# Side-chain changes in a minibinder directed at an Acinetobacter HEPN protein

The target is a RiboL-PSP-HEPN domain-containing protein from Acinetobacter, possibly a single domain of it: MKYSDLKDELNHVDYLVNEINRIAPAKENSNLTVRGELSGLLLVAMCAIYENMIKQIMIEYADSVHSDFSYYIEKKYEKLNSKITKKDLEEYLKLFSPRKEKAFKSELERMQKYLNKVHPNEKYQPLLSWRHSYAHSKTPLTTIEEAYEHHRYAKLIIYAFNRAIECS

The starting design is a minibinder of 73 residues: MRSSRSGTRAERRRAARASGGTVPAELLEFALRDVRRNGPEALTPERLARDGVVYPEADVDRAIELILALLAR

Co-folded model of the target and the binder:
């Protein structure tokens, strides 16, 4: 997938956060409860965007090889059912090639060095867990600001996946 | 009079900024409760007006637009 297309899809999260902050600003005490509720919906929206990006990355790679392969991949991964953990992504890449799985792990380790030893999954996994907990309890476990901060690391996971699938 | 023909994403964002932006917390809370109970297909300006509380049309539209945007896949 082209980096610009991926960035455009992920920028929808920036739009959602900006709209929440414009419509229900954090500085207004009356917004405290509703911002908690909106953070749960934001987590669901974020994870839906990530899931869609993972699917589109796989479909577009397969299409670059052959349209029948793209059709097969689209049907195989029609519903990921929120299975987008780091481990799930590794398994998806491994089914294409063990080299792609290795490239993904190596890219994340390279990023860890530049991020003062913070591995991107340290921020990505909690975001998925908060979304899961919200789906069960409807009780928010994070804030708009914290979820958005973790989104920056989730983007790195998605970018690493996109680079890894292109590995020859 | 606003004579805009099209609601591109960029044009809608500009219009929303021009309208000043904040929405009463109780309107958002009511809309979220309504979606939870009745689903997103039931979320309409008419339903948000029926509880005897009248909000400006712009506030209702913004609340609905935000909630539906968060619920889109």
């Amino acid at each position: 997938m082209k980096y610009s297309d991926l960035k455009d899809e992920l920028n929808h999260v920036d739009y959602l956060v900006n709209e929440i902050n414009r419509i229900a600003p954090a500085k207004e005490n009356s917004n405290l409860t509703v911002r908690g509720e909106l953070s749960g919906l934001l987590l669901v929206a974020m994870c839906a965007i990530y899931e869609n990006m993972i699917k589109q990355i796989m479909i577009e790679y397969a299409d670059s090889v052959h349209s029948d392969f793209s059709y097969y991949i689209e049907k195989k991964y029609e519903k990921l059912n929120s299975k987008i953990t780091k481990k799930d992504l590794e398994e998806y890449l491994k089914l294409f090639s063990p080299r792609k799985e290795k490239a993904f792990k190596s890219e994340l380790e390279r990023m860890q060095k530049y991020l003062n030893k913070v591995h991107p999954n340290e921020k990505y996994q909690p975001l998925l867990s908060w979304r899961h907990s919200y789906a069960h309890s409807k009780t928010p476990l994070t804030t708009i600001e914290e979820a958005y901060e973790h989104h920056r690391y989730a983007k790195l996971i998605i970018y690493a996946f996109n680079r890894a699938i292109e590995c020859s | 009079m606003r004579s805009s023909r099209s609601g591109t994403r960029a044009e809608r964002r500009r219009a929303a900024r021009a309208s000043g932006g904040t929405v009463p917390a109780e309107l958002l809370e009511f809309a979220l409760r309504d979606v939870r109970r009745n689903g997103p297909e039931a979320l309409t300006p008419e339903r948000l007006a029926r509880d005897g509380v009248v909000y400006p049309e712009a506030d209702v539209d913004r609340a609905i637009e935000l909630i539906l945007a968060l619920l889109a896949r």

The site is largely helical, with hydrophobic target residues (Leu16, Ile20, Ile23, Val34, Leu38, Leu41, Leu42) flanked by charged ones (Glu19, Arg22, Glu37). The binder meets it with its second and fourth helices and the loop preceding the second. All structures and binding effects described here are computed, not measured in a laboratory. Each round alters the working design, meaning the best binder so far.

## 1. Arg9Leu

Arg9, in the binder's first helix, has no steady contact with the target. The binder with Arg9Leu is predicted to be comparable to the working design. Leucine makes no lasting contact either, which probably explains the indifference, and the swap is not kept.

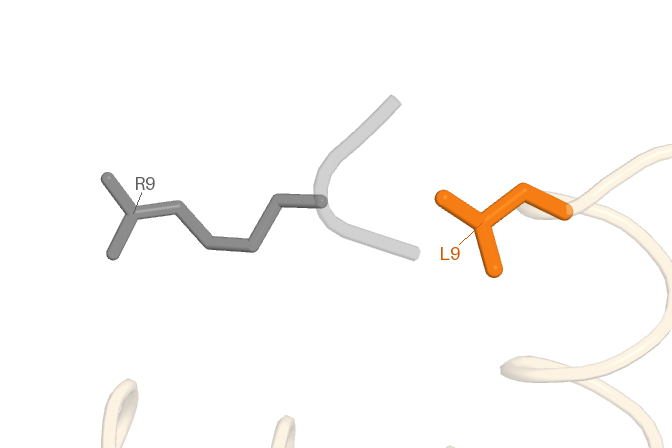
Arg9Leu, with the old binder overlaid on the new pose and no target residue near enough to draw; close-ups show old side chains in gray, new ones in orange and target residues in blue. In every panel, a dashed line is a polar contact in that particular model; the description keeps to bonds found in a majority of the models.

## 2. Gly21Arg and Thr22Asn

In the binder's loop, Gly21 grazes target Arg22 and Ile23, while Thr22 rests on target Pro25. Relative to the working design, the double swap probably binds far worse. Asn22 retains the proline contact, and Arg21 brushes only target Arg22. Elsewhere, binder Arg62 and Arg73 gain contacts with target Ile23 and His12, respectively. Lost glycine flexibility or repulsion between arginines could be responsible, but neither swap is isolated. Both are dropped.

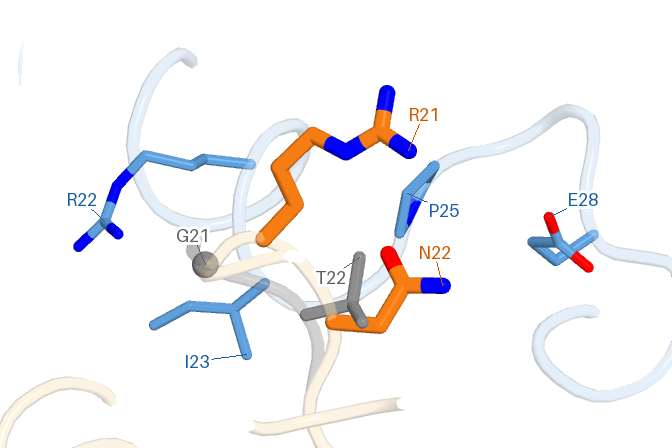
Gly21Arg and Thr22Asn beside target Arg22, Ile23, Pro25 and Glu28.

## 3. Arg9Tyr and Arg36Lys

Binder Arg9 has no steady partner, whereas Arg36, in the second helix, forms a salt bridge with target Glu37. With these swaps, affinity will probably stay put. Tyr9 finds no partner, and the shorter Lys36 keeps its charge but only just reaches Glu37, suggesting that a full salt bridge is dispensable. Neither is retained.

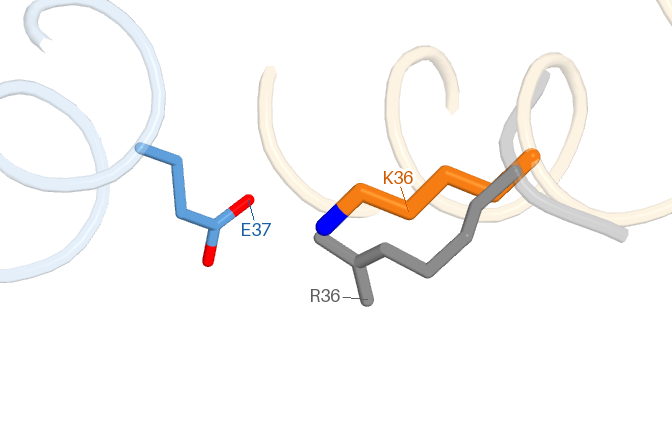
Arg36Lys beside target Glu37.

## 4. Ser19Ala and Thr22Ser

Ser19, in the binder's first helix, makes no steady target contact, and Thr22 lies against target Pro25. If both swaps are made, the binder is expected to bind better. Ser22 keeps that contact and adds a backbone-to-backbone hydrogen bond with target Arg22, while Ala19 remains uninvolved. Unbranched serine may let the loop settle, or alanine may stabilize its helix; the credit cannot be divided. Both enter the working design.

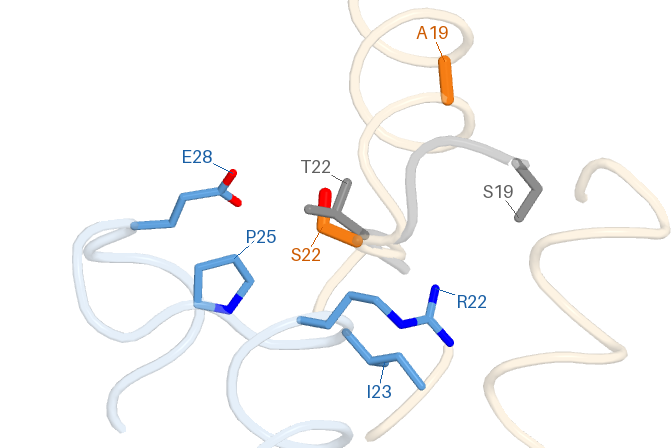
Ser19Ala and Thr22Ser, with target Arg22, Ile23, Pro25 and Glu28.

## 5. Leu66Phe

Leu66, in the binder's fourth helix, nestles among target Glu19, Ile20, Ile23 and Leu38. The binder with Leu66Phe is predicted to be far weaker than the working design. It cannot be placed reliably on the target, perhaps because a rigid ring overfills a space suited to leucine. Leucine stays.

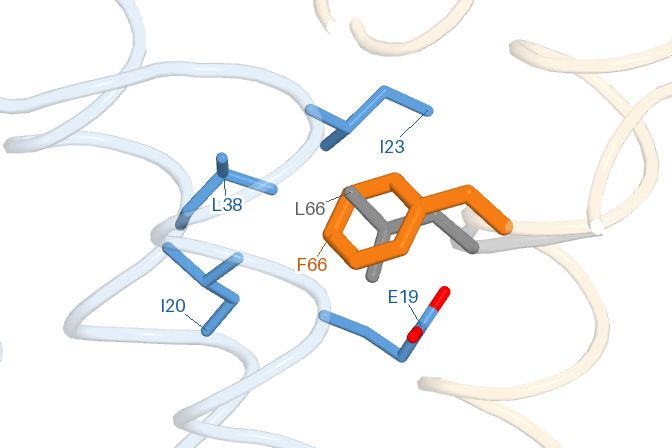
Leu66Phe among target Glu19, Ile20, Ile23 and Leu38.

## 6. Leu32Met and Arg73Pro

Leu32, in the binder's second helix, lies against target Glu37 and Leu38, and the terminal Arg73 now leans on target Ala48. Relative to the working design, this pair probably binds the same. Met32 reaches target Leu41 as well, while Pro73 trades Ala48 for target Ala45 and Ile49. The swaps may each be neutral or may cancel, and the pair is set aside.

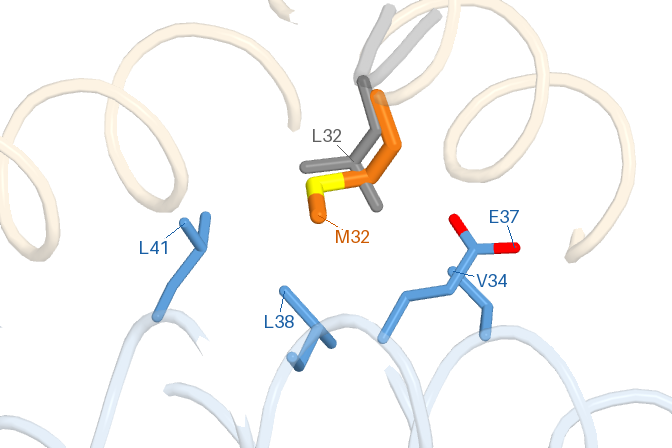
Leu32Met with target Val34, Glu37, Leu38 and Leu41.

## 7. Leu32Met

Binder Leu32, which contacts target Glu37 and Leu38, is now changed alone. With methionine here, affinity will probably decrease. Met32 again adds target Leu41, and binder Arg73 shifts from target Ala48 to Ile49. An extra contact need not help: flexible methionine may cost more to immobilize, or fit less snugly, than leucine. The swap is discarded.

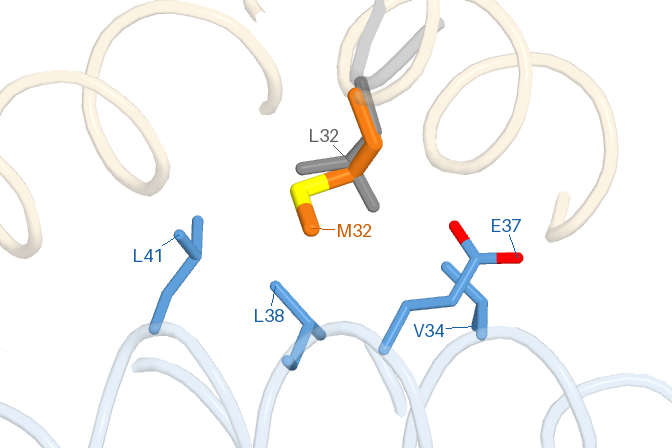
Leu32Met as a single swap, with target Val34, Glu37, Leu38 and Leu41.

## 8. Val23Phe and Leu71Ile

Val23, in the binder's loop, both packs against target Ile23 and hydrogen-bonds to it through the backbone; Leu71, in the fourth helix, touches target Leu41. If both are swapped, the binder is expected to bind far worse. No trustworthy pose emerges. Phenylalanine could crowd the backbone pairing, or isoleucine's branching could disturb the helix, and neither is kept.

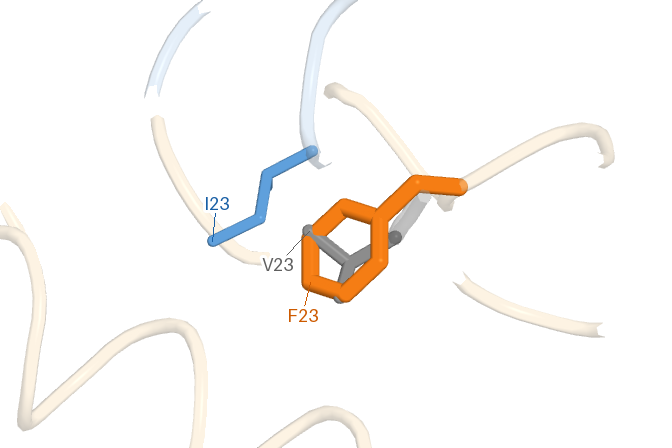
Val23Phe beside target Ile23.

## 9. Glu29Ser

Glu29, in the binder's second helix, rests against target Val34. The binder with Glu29Ser is predicted to match the working design. Serine only skims target Val34 and Glu37, so the glutamate's packing apparently contributes little. The working design is unchanged.

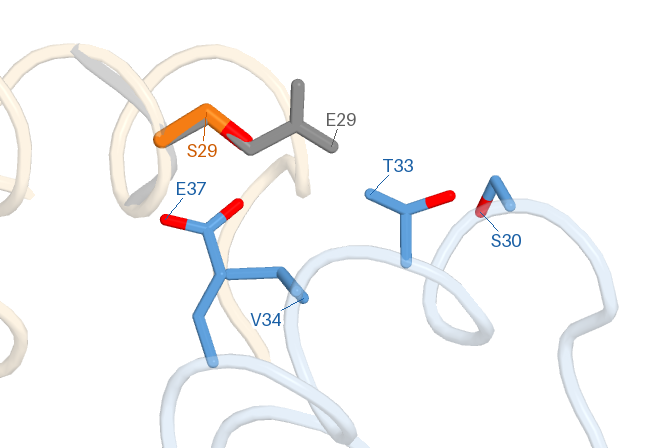
Glu29Ser near target Ser30, Thr33, Val34 and Glu37.

## 10. Ala25Ile

Ala25, early in the binder's second helix, sits against target Ser30 and Asn31. Relative to the working design, Ala25Ile probably binds far worse. Isoleucine keeps Ser30 but exchanges Asn31 for target Val34. Although that pairing is hydrophobic, the added bulk may hinder the helix's close approach. Alanine is retained.

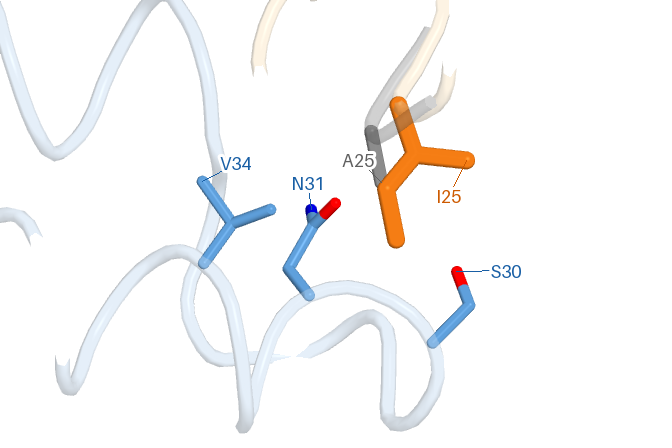
Ala25Ile against target Ser30, Asn31 and Val34.

## 11. Arg62Ala

Arg62, in the binder's fourth helix, brings its positive charge close to target Arg22. With alanine in its place, affinity will probably hold steady. Ala62 lightly touches target Ile23, while binder Ser22 loses its backbone hydrogen bond and binder Arg73 leaves target Ala48. Either the repulsion is mild or these losses offset its removal. The swap is not adopted.

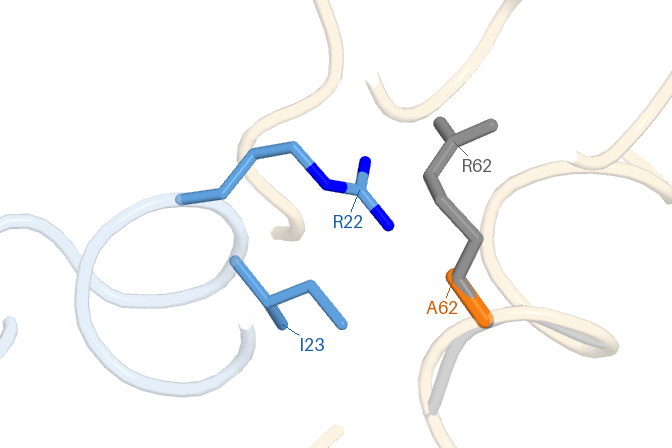
Arg62Ala near target Arg22 and Ile23.

## 12. Leu28Lys

Leu28, in the binder's second helix, bridges target Ile23 and Val34. If Leu28Lys is made, the binder is expected to bind far worse. Its position on the target becomes uncertain, plausibly because burying a charge between hydrophobic side chains is costly. Leucine remains.

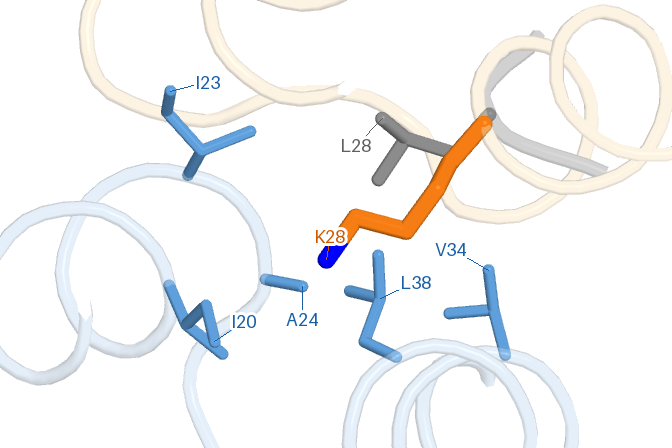
Leu28Lys, overlaid on the earlier design's pose, with target Ile20, Ile23, Ala24, Val34 and Leu38.

## 13. Ala69Arg

Ala69, in the binder's fourth helix, makes glancing contact with target Leu16. The binder with Ala69Arg is predicted to be weaker than the working design. Arginine lies along target Tyr15 and hydrogen-bonds to it, so the contacts alone do not explain the loss. An exposed hydrogen bond may not repay the cost of ordering a long side chain. The swap is dropped.

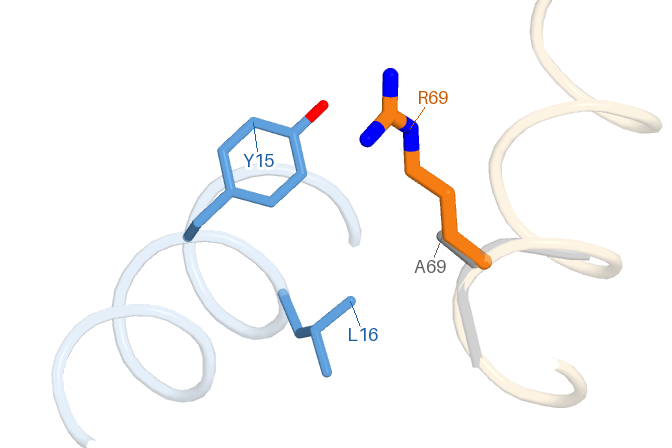
Ala69Arg beside target Tyr15 and Leu16.

## 14. Arg36Tyr and Leu71Lys

Binder Arg36 pairs with target Glu37, and binder Leu71 lies against target Leu41. Relative to the working design, the two swaps together probably bind far worse. No dependable pose is found. Tyrosine removes a complementary charge, and lysine puts a charge in place of a hydrophobic contact, so either could be responsible. Both are rejected.

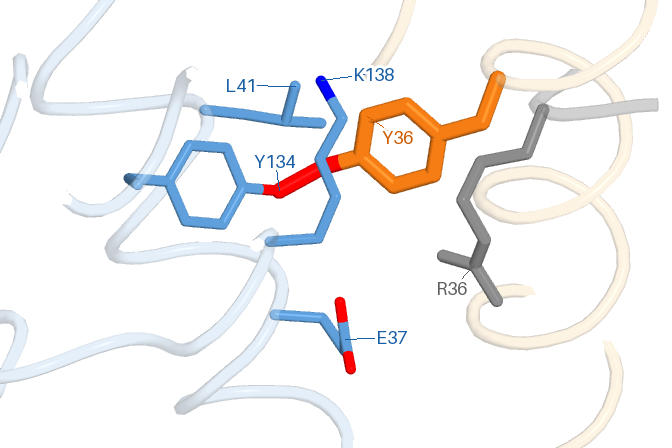
Arg36Tyr with target Glu37, Leu41, Tyr134 and Lys138.

## 15. Ser22Glu

Binder Ser22 touches target Pro25 and shares a backbone hydrogen bond with target Arg22. With glutamate here, affinity will probably be unchanged. Glu22 keeps the proline contact, loses the hydrogen bond and approaches the like-charged target Glu28. This tolerance suggests that the bond alone does not account for the gain in round 4. Serine stays.

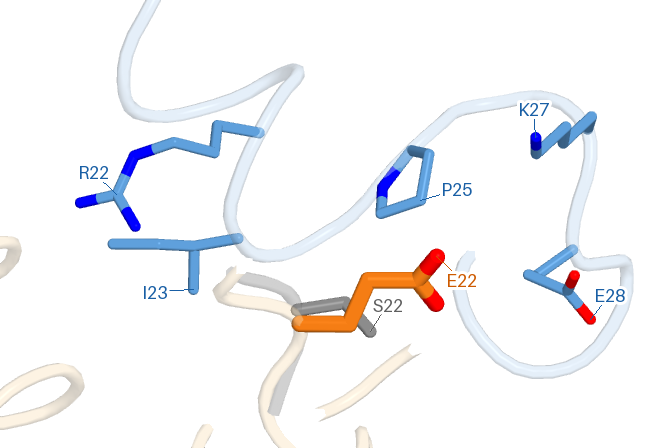
Ser22Glu near target Arg22, Ile23, Pro25, Lys27 and Glu28.

## 16. Arg73Pro

The binder's terminal Arg73, which leans on target Ala48, is now swapped alone. If Arg73Pro is made, the binder is expected to bind better. Proline settles on target Ala45 and Ile49, a nonpolar patch that probably suits its compact ring. The result also suggests that this gain and the cost of Leu32Met cancelled in round 6. Pro73 joins the working design.

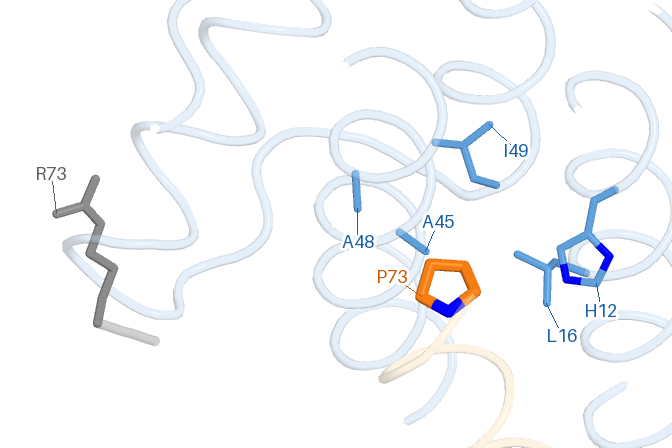
Arg73Pro, with the old binder overlaid on the new pose, beside target His12, Leu16, Ala45, Ala48 and Ile49.

## 17. Phe30Tyr

Phe30, in the binder's second helix, has no steady target contact. The binder with Phe30Tyr is predicted to be stronger than the working design. Tyrosine has no such contact either, so the interface offers no explanation, though the added hydroxyl might favor the binder's own fold. The swap is carried forward.

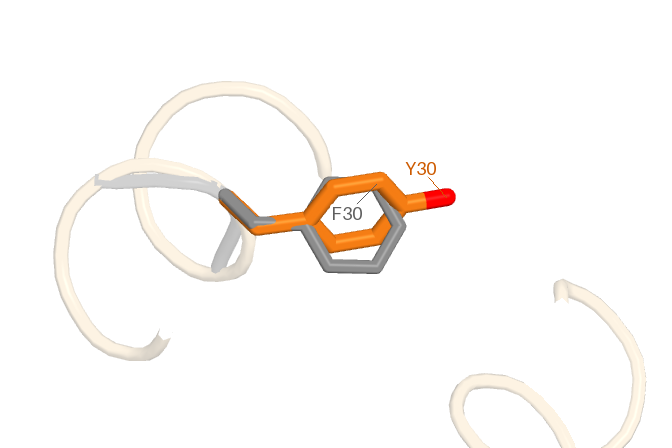
Phe30Tyr, with no target residue near enough to draw.

## The final design and the demands of the site

The best design carries Ser19Ala, Thr22Ser, Phe30Tyr and Arg73Pro. It has a confidently modelled interface and is predicted to bind far better than the starting design.

Final sequence: MRSSRSGTRAERRRAARAAGGSVPAELLEYALRDVRRNGPEALTPERLARDGVVYPEADVDRAIELILALLAP

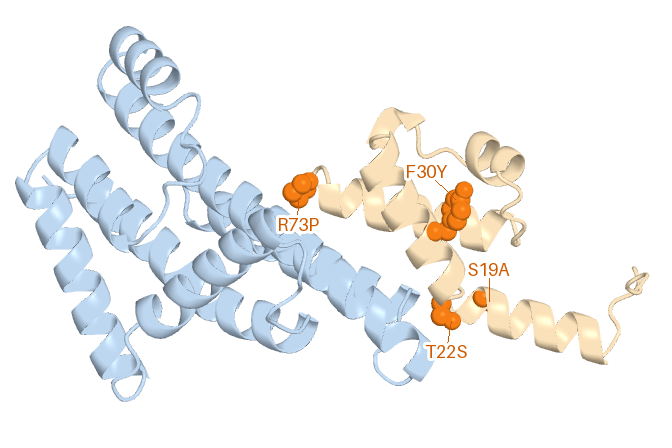
The final complex, with the target in pale blue, the binder in pale orange and the side chains that differ from the start as orange spheres.

The predictions favor an aliphatic core of binder leucines: Leu28 on target Ile23 and Val34, Leu32 on target Glu37 and Leu38, and Leu66 amid target Glu19, Ile20, Ile23 and Leu38. Binder Leu70, never varied, covers target Leu16, Ile20, Leu41 and Leu42. Around this core they favor small alanines at binder positions 25 and 69, and a terminal proline against target Ala45 and Ile49.

Binder Val23, with its backbone bond to target Ile23, is best preserved along with Gly21 and Leu71, although each was changed only in combination. Binder positions 9, 22, 29 and 62 appear more tolerant, and position 36 accepts either arginine or lysine opposite target Glu37. Ala19 with Ser22, and Tyr30, are favored for reasons the contacts leave unsettled. The changes to avoid, on these predictions, are a charge at binder position 28, methionine at 32, an aromatic ring at 66 and added bulk at 25 or 69, even where a larger side chain makes new contacts.